# Side-chain substitutions in a minibinder against DNA gyrase inhibitory protein

The target was the DNA gyrase inhibitory protein from Alteromonadales.

Target sequence: MGIADEQVDIQVKTLYHKRLCKLLSKDGPEPDSLFKTRDTLNNWAVKQGVPQDKQFRLAWCYDNPAVTPVNKCRYEVSIEVNEDMNITEPFSEKEFPEGIYAVIYVKGTPDDITQAQIYLFSCWLPNSGYEPDNLPMLERYLNDVRVDGFLESEIMIKLKPLK

Starting binder: MSEREREFAEMYAIFLRFSNVYYNAYKNFVKNTSPDNEEEEKRKYLRKMGELEEEFRRYERKIERLLRRR

Folding the sequences together gives this model.
């Protein structure tokens, strides 16, 4: 059961290099640890004076939960910072690589999001002619689902350039 | 975190888990595919995606029931 492609907002974009500050979640994607990590990074960013509007916040989802126990999966959050920012432990630097990305905007309930994902992975990507590049799954999170009661984010997949 | 906030956090964690499972299934499909086996690999992949969708919806329903007992 899929969504017609005209109803799903998938874009192929060139995105440019960014310097990020990142923080690893202590217990991976477990909900308490995941959101504590997001909150810790957000609080740090506020203290550092990182502009609050139009922030580029990116979650990095490194491992395959189908073969790695969930509590051993790595989950990192990151935020774009300027070149002059001093980054110290527990935070570290990470580079967001320039490249071509498939970007799917999702907003709604879990059911709405599931339908969009199925379309992306079952229909759009296999027929797109693109191959994934060597990055983990990325999510640009645009809201706080705990507060808002719905999810708004961009699933991002780095693509190899077409030949 | 309030009970309502925790419910949404749990549902988000399920979403995140299955997004990553889907993405890795796609990467494996691409890795295993060549011109010689493309049709067979695509059929296998789409069958796998159907199985994953069924698993995800069972898990989602299970979590919702547990959260409602509270």
């Amino acid at each position: 059961m899929g969504i017609a492609d005209e109803q799903v907002d998938i874009q192929v974009k060139t995105l440019y290099h960014k310097r990020l500050c990142k923080l690893l979640s202590k217990d991976g994607p477990e909900p308490d640890s995941l959101f504590k990590t997001r909150d810790t990074l957000n609080n740090w960013a506020v203290k550092q004076g990182v502009p609050q509007d139009k922030q580029f916040r990116l979650a990095w989802c490194y491992d395959n939960p189908a073969v790695t126990p969930v509590n051993k999966c790595r989950y990192e959050v990151s935020i774009e910072v300027n070149e002059d920012m001093n980054i110290t432990e527990p935070f570290s630097e990470k580079e967001f690589p320039e490249g071509i990305y498939a970007v799917i905007y999702v907003k709604g309930t879990p059911d709405d999001i599931t339908q969009a994902q199925i379309y992306l992975f079952s229909c759009w990507l296999p027929n797109s002619g693109y191959e994934p590049d060597n990055l983990p799954m990325l999510e640009r999170y645009l809201n706080d689902v705990r507060v808002d009661g719905f999810l708004e984010s961009e699933i991002m997949i780095k693509l190899k350039p077409l030949k | 975190m309030s009970e309502r906030e925790r419910e949404f956090a749990e549902m988000y964690a399920i979403f995140l888990r299955f997004s990553n499972v889907y993405y890795n299934a796609y990467k494996n499909f691409v890795k295993n595919t060549s011109p010689d086996n493309e049709e067979e690999e695509k059929r296998k992949y789409l069958r796998k995606m159907g199985e994953l969708e069924e698993e995800f919806r069972r898990y989602e329903r299970k979590i919702e029931r547990l959260l409602r007992r509270r």

No binding measurements were involved here; every structure and outcome is a computed prediction.

## Along the binder's first helix

Let's talk about R4Q, the first round. It didn't change predicted binding. Neither the binder's Arg4 nor the glutamine held a steady contact with the target, which probably explains the indifference. Binder Glu10 also slipped off target Pro31 at no apparent cost. The starting design remained the incumbent.

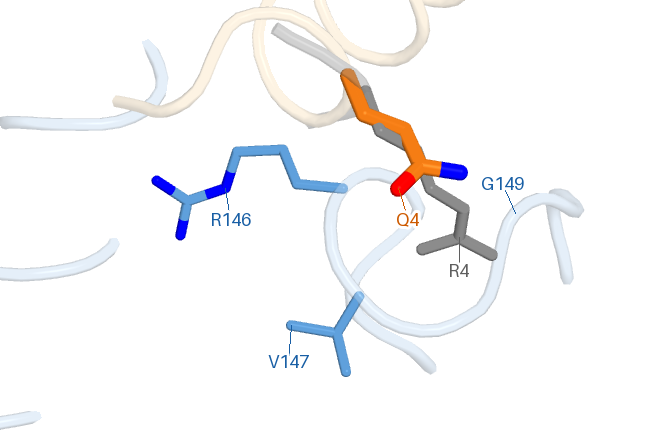
R4Q near target Arg146, Val147 and Gly149, with the old side chain gray, the new one orange and target residues blue. In every panel, a dashed line is a polar contact in that particular model; some don't hold up in repeat predictions, and the text doesn't count them.

The short version for R17L: much worse predicted binding. The binder's Arg17 had rested against target Pro65. Leucine reached Pro29 and Cys73 as well, but the pose shifted, and binder Phe8, Ala9 and Tyr12 lost their contacts with target Gly149, Arg146 and Val145, respectively. Extra hydrophobic contact in one spot may have come at the expense of the wider fit.

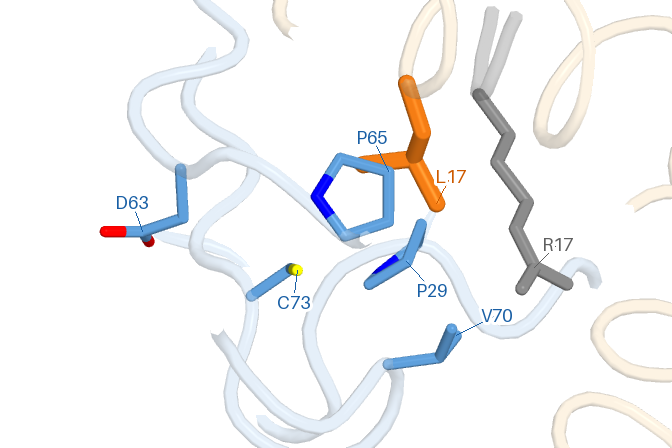
R17L with target Pro29, Pro65 and Cys73.

The Y23H variant was predicted to bind the target far worse. The binder's Tyr23 had nestled among target Phe121, Pro136, Met137 and Ile157 while hydrogen-bonding to the Leu135 backbone. With histidine, no reliable complex emerged. A smaller, more polar ring plausibly suited this hydrophobic pocket poorly.

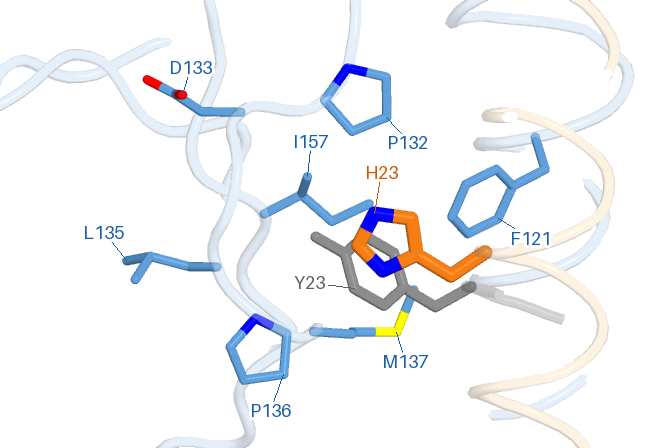
Y23H with target Phe121, Leu135, Pro136, Met137 and Ile157.

It seemed that K27Q, placed in the incumbent, was very unfavorable to predicted binding. The binder's Lys27 had lain against target Pro132, and the glutamine version could not be placed with confidence. Lysine's long hydrocarbon stem or its charge may have mattered, though that modest contact hardly explained so large a drop.

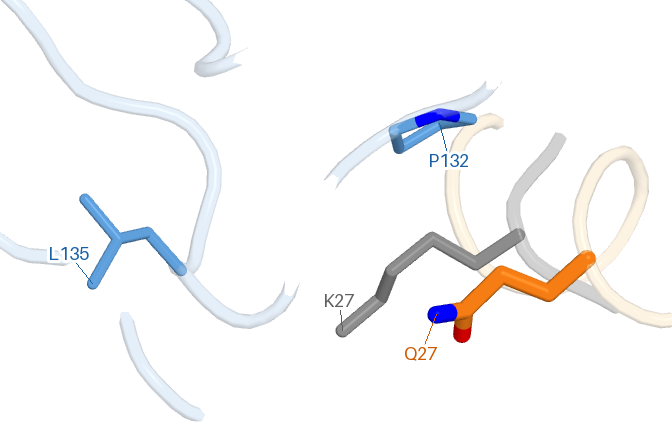
K27Q beside target Pro132 and Leu135.

Next came Y23W, which badly hurt predicted binding. Again there was no trustworthy pose to inspect. Tryptophan is aromatic and largely hydrophobic, but its double ring may have been too bulky for the space tyrosine filled between target Phe121 and Met137.

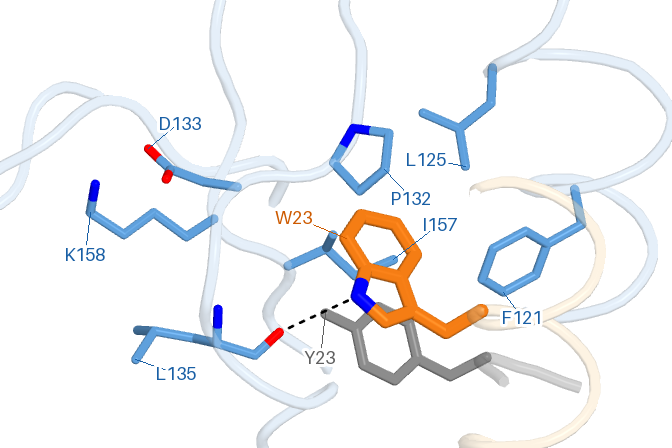
Y23W with target Phe121, Leu125, Leu135 and Ile157.

The short version for F15L: better predicted binding. The binder's Phe15 had pressed against target Ile113, Gln117, Leu151 and Ile155, whereas leucine only grazed Pro110, Thr114, Gln117 and Leu151. Further along, binder Tyr23 gained target Pro132, and binder Asn20 gained Cys61 while losing its hydrogen bond to the Asp63 backbone. The smaller hydrophobic side chain perhaps let the helix settle more comfortably. This variant became the incumbent.

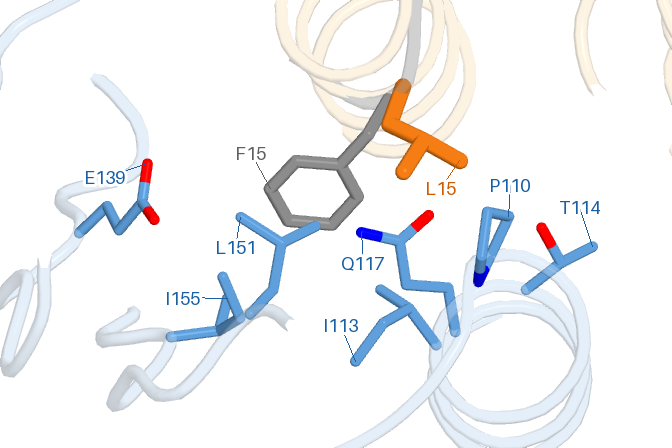
F15L with target Pro110, Ile113, Gln117, Leu151 and Ile155.

The F8M variant was modelled as binding about as well. At binder position 8, methionine covered target Val145 and Gly149 just as phenylalanine had, suggesting that this patch needed hydrophobic cover but no ring. The incumbent kept Phe8.

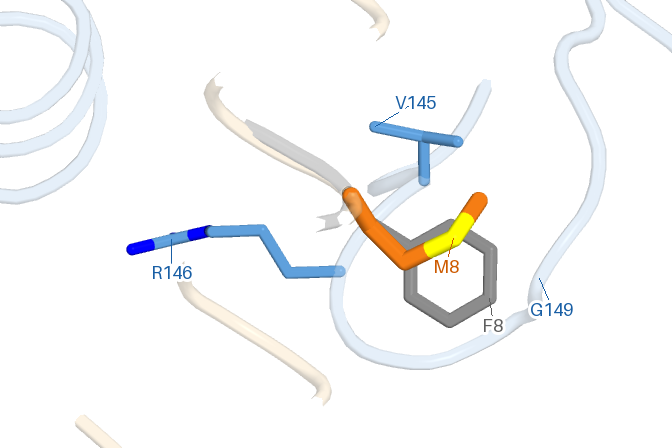
F8M against target Val145, Arg146 and Gly149.

R6Y appeared strongly unfavorable to predicted binding. The binder's Arg6 had formed a salt bridge with target Asp32, which neutral tyrosine could not reproduce, and the variant had no dependable pose. That charge pair may have helped anchor the start of the helix.

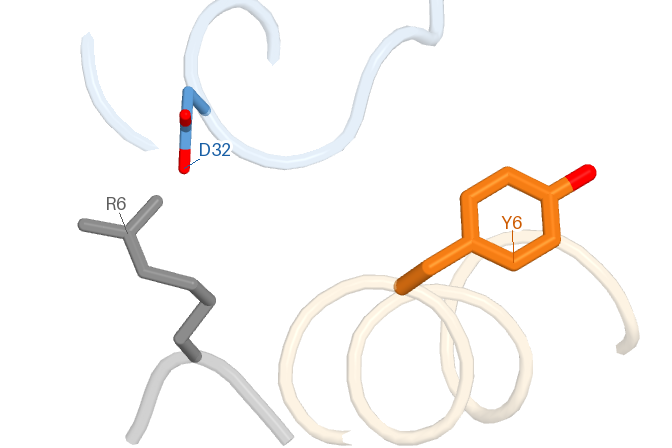
R6Y near target Asp32, with the variant laid onto the earlier design's pose.

## The surface around target Phe121 and Pro132

Then there was L46S, which left predicted binding about where it was. Leu46, on the binder's second helix, had touched target Ser122; serine made no lasting contact, and the hydrogen bond from binder Lys42 to target Asn127 also disappeared. Both interactions looked dispensable, but with no gain the incumbent stood.

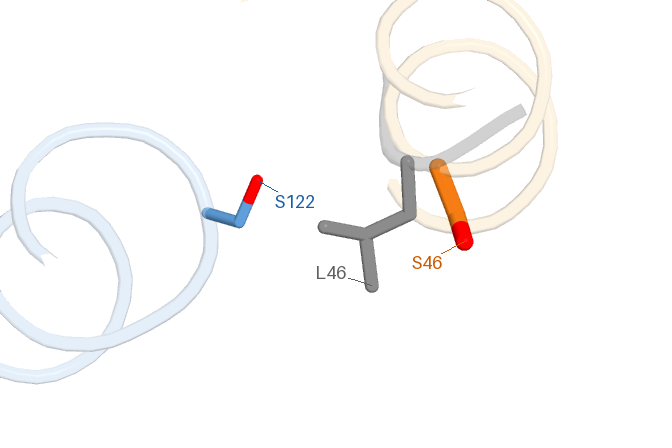
L46S beside target Ser122.

The verdict on Y23L: much worse computed binding. Leucine at binder position 23 still met target Phe121, Pro132, Pro136 and Met137, but lost Ile157 and the hydrogen bond to the Leu135 backbone. Binder Asn20 also came away from target Cys61 and Pro65. Hydrophobicity alone seemed insufficient, and the pocket might have needed the reach and flat shape of tyrosine's ring.

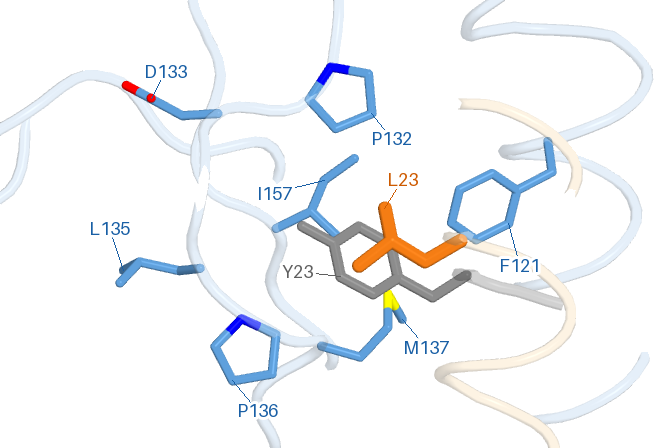
Y23L with target Phe121, Pro132, Leu135, Met137 and Ile157.

The K27Y variant was expected to bind far worse. Tyrosine failed to keep the contact that binder Lys27 had made with target Pro132, and on the second helix, binder Lys42 and Tyr45 lost contacts with target Asn127 and Phe121. Since both a polar amide and an aromatic ring had fared badly, lysine's combination of flexible length and positive charge looked important.

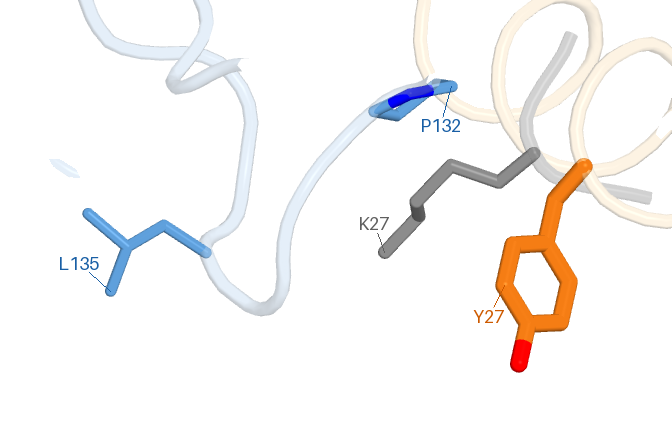
K27Y beside target Pro132 and Leu135.

It seemed that S19G was inconsequential for predicted binding. The binder's Ser19 had hydrogen-bonded to target Gln117, while glycine merely brushed Gln117, Phe121 and Met137. That bond apparently contributed little, and the incumbent was unchanged.

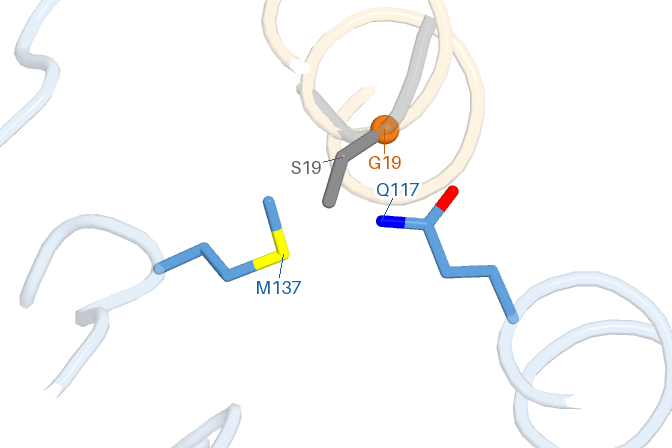
S19G with target Gln117 and Met137.

## The start of the first helix

Let's turn to E5N. It made no real difference to predicted binding. The binder's Glu5 had leaned on target Arg146; asparagine kept that contact and added a hydrogen bond to its backbone, while binder Ala9 lost touch with the same arginine. A negative charge seemed unnecessary here, but the substitution was not adopted.

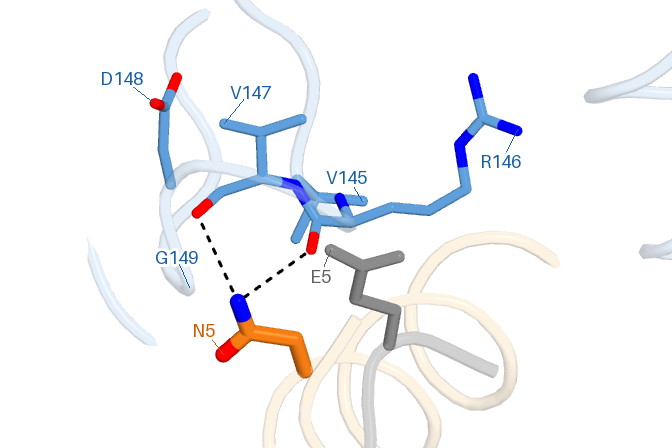
E5N near target Arg146, with the old binder laid onto the new pose.

In short, E10Q was predicted to make binding much worse. The binder's Glu10 had touched target Pro31, and the similarly sized but neutral glutamine left no convincing pose. The contacts did not explain this, since that same contact had vanished harmlessly with R4Q.

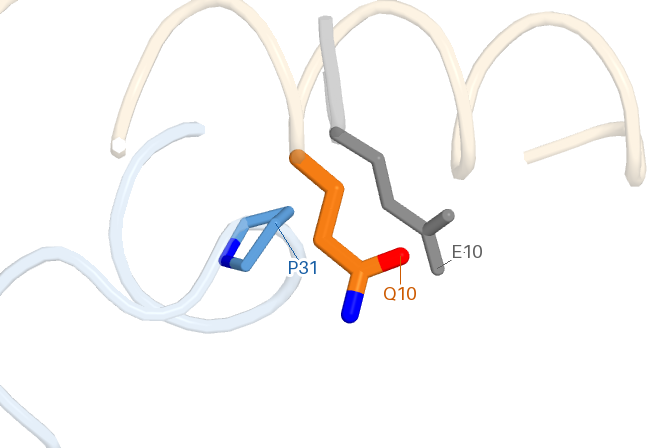
E10Q beside target Pro31.

The M11V variant was predicted to bind the target better. At binder position 11, valine sat against target Pro110 as methionine had. Elsewhere, binder Ser19 traded its hydrogen bond to target Gln117 for contact with Met137, and binder Glu60 no longer lay close to the like-charged target Asp111. The compact side chain may have allowed a small adjustment that eased this repulsion. The new incumbent carried F15L+M11V.

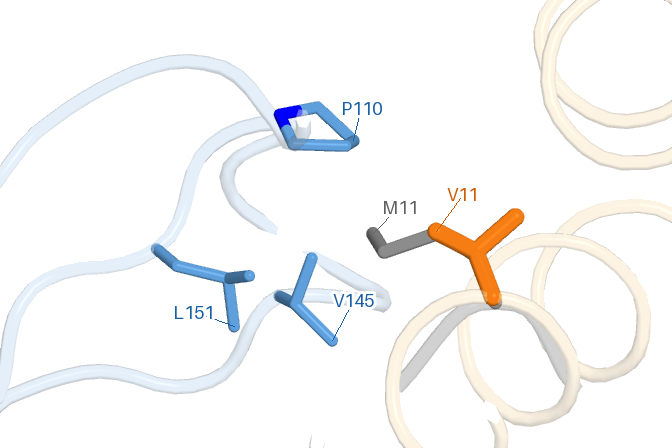
M11V with target Pro110, Val145 and Leu151.

## The Phe121 pocket and the target helix beside it

Y23F, placed in the incumbent, seemed neutral for predicted binding. Phenylalanine at binder position 23 gave up the hydrogen bond to target Leu135 and the contact with Pro132, yet retained Phe121, Pro136, Met137 and Ile157. Together with the histidine, tryptophan and leucine results, this pointed to a six-membered aromatic ring as the requirement, with the hydroxyl optional. Tyr23 stayed.

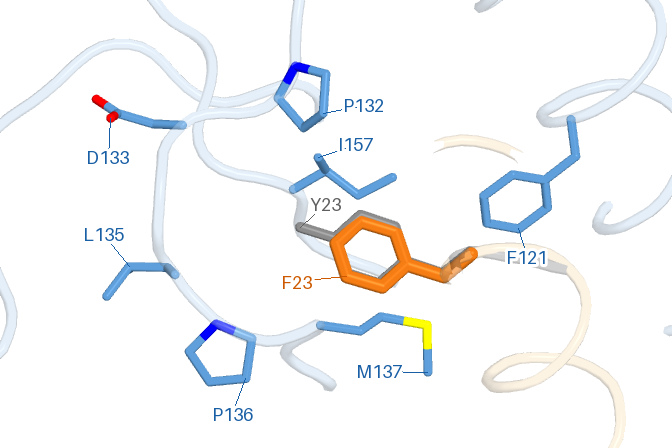
Y23F with target Phe121, Leu135, Pro136, Met137 and Ile157.

Now for M49A, which hurt predicted binding severely. Met49, on the binder's second helix, had packed against target Phe121, but alanine only skimmed Ser122. Binder Tyr22 also lost target Gln117. Shortening the side chain probably left a gap beside a ring that both binder helices helped to bury.

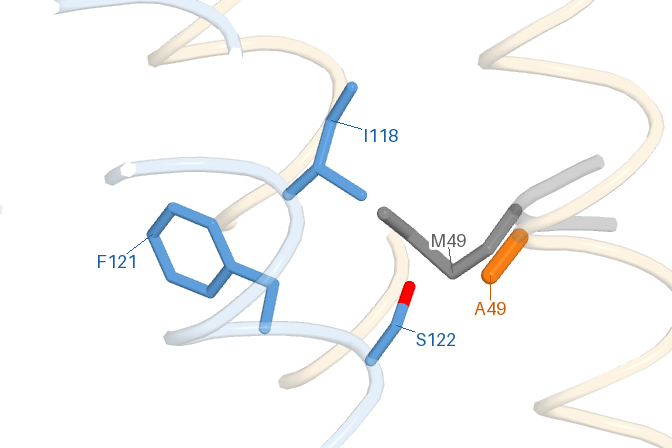
M49A with target Ile118, Phe121 and Ser122.

The short version for F56Q: binding was predicted to be far weaker. Phe56, also on the binder's second helix, had covered target Thr114, and glutamine yielded no credible pose. Replacing a broad nonpolar ring with an amide may have removed packing against the target, or support between the binder's own helices.

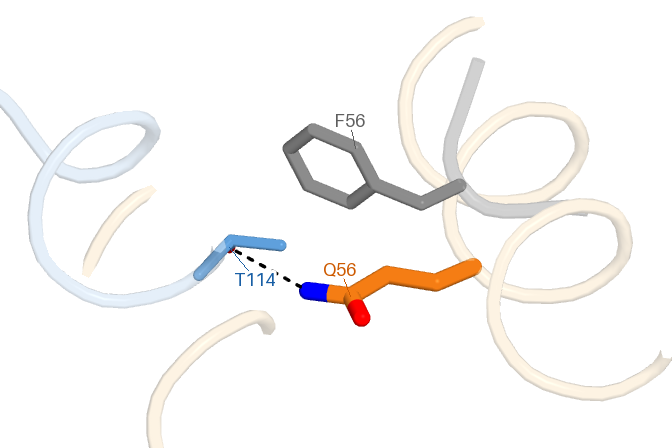
F56Q beside target Thr114.

## The patch at target Pro31

The A13I variant was modelled as binding about equally well. The binder's Ala13 had touched target Pro31; isoleucine added Leu34, and binder Arg17 picked up a hydrogen bond to the target's Pro65 backbone. There was evidently room for a larger side chain, but the extra contacts brought no advantage, so the incumbent kept alanine.

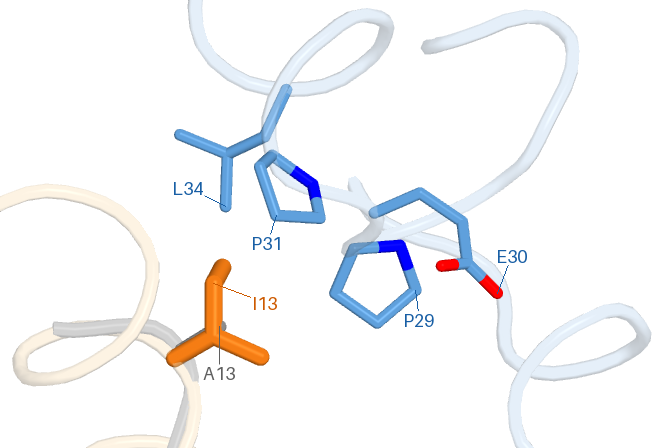
A13I with target Pro29, Pro31 and Leu34.

## What this target wants from a binder

The best design overall was F15L+M11V, which had a confidently modelled interface and was predicted to bind far better than the start.

Final binder: MSEREREFAEVYAILLRFSNVYYNAYKNFVKNTSPDNEEEEKRKYLRKMGELEEEFRRYERKIERLLRRR

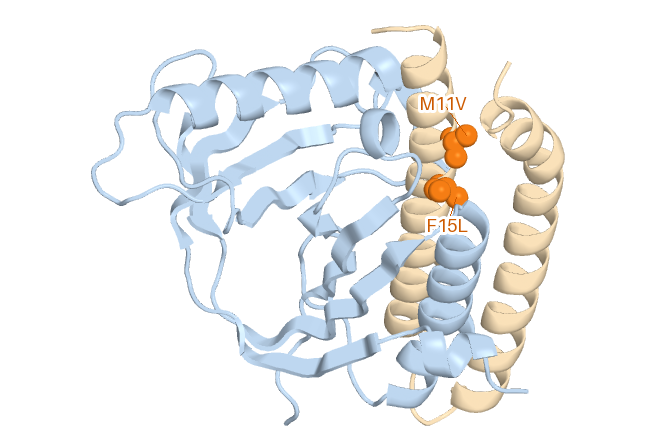
The final complex, with the target pale blue, the binder pale orange and the side chains that differ from the start as orange spheres.

The predictions favored a long binder helix across the target, backed by a second. Around target Phe121, they called for tyrosine or phenylalanine at binder position 23 and the reach of methionine at 49, with Phe56 covering target Thr114. Near target Pro110 and Ile113, they preferred smaller hydrophobic side chains, valine at binder position 11 and leucine at 15.

They also favored keeping the binder's charged Arg6, paired with target Asp32, along with Glu10, Arg17 and Lys27, whose roles were less clear. Binder Tyr12 hydrogen-bonded to target Arg38 and Glu139, and binder Tyr26 to the target's Leu125 and Tyr130 backbone, but neither was varied, so their importance remained untested.

Binder positions 4, 5, 8, 13, 19 and 46 each tolerated the substitution tried. The changes to avoid, by these predictions, were altering the ring size or aromatic character at 23, trimming Met49, making 56 polar and neutralizing those sensitive charged residues. Additional contacts alone were a poor guide to better predicted binding.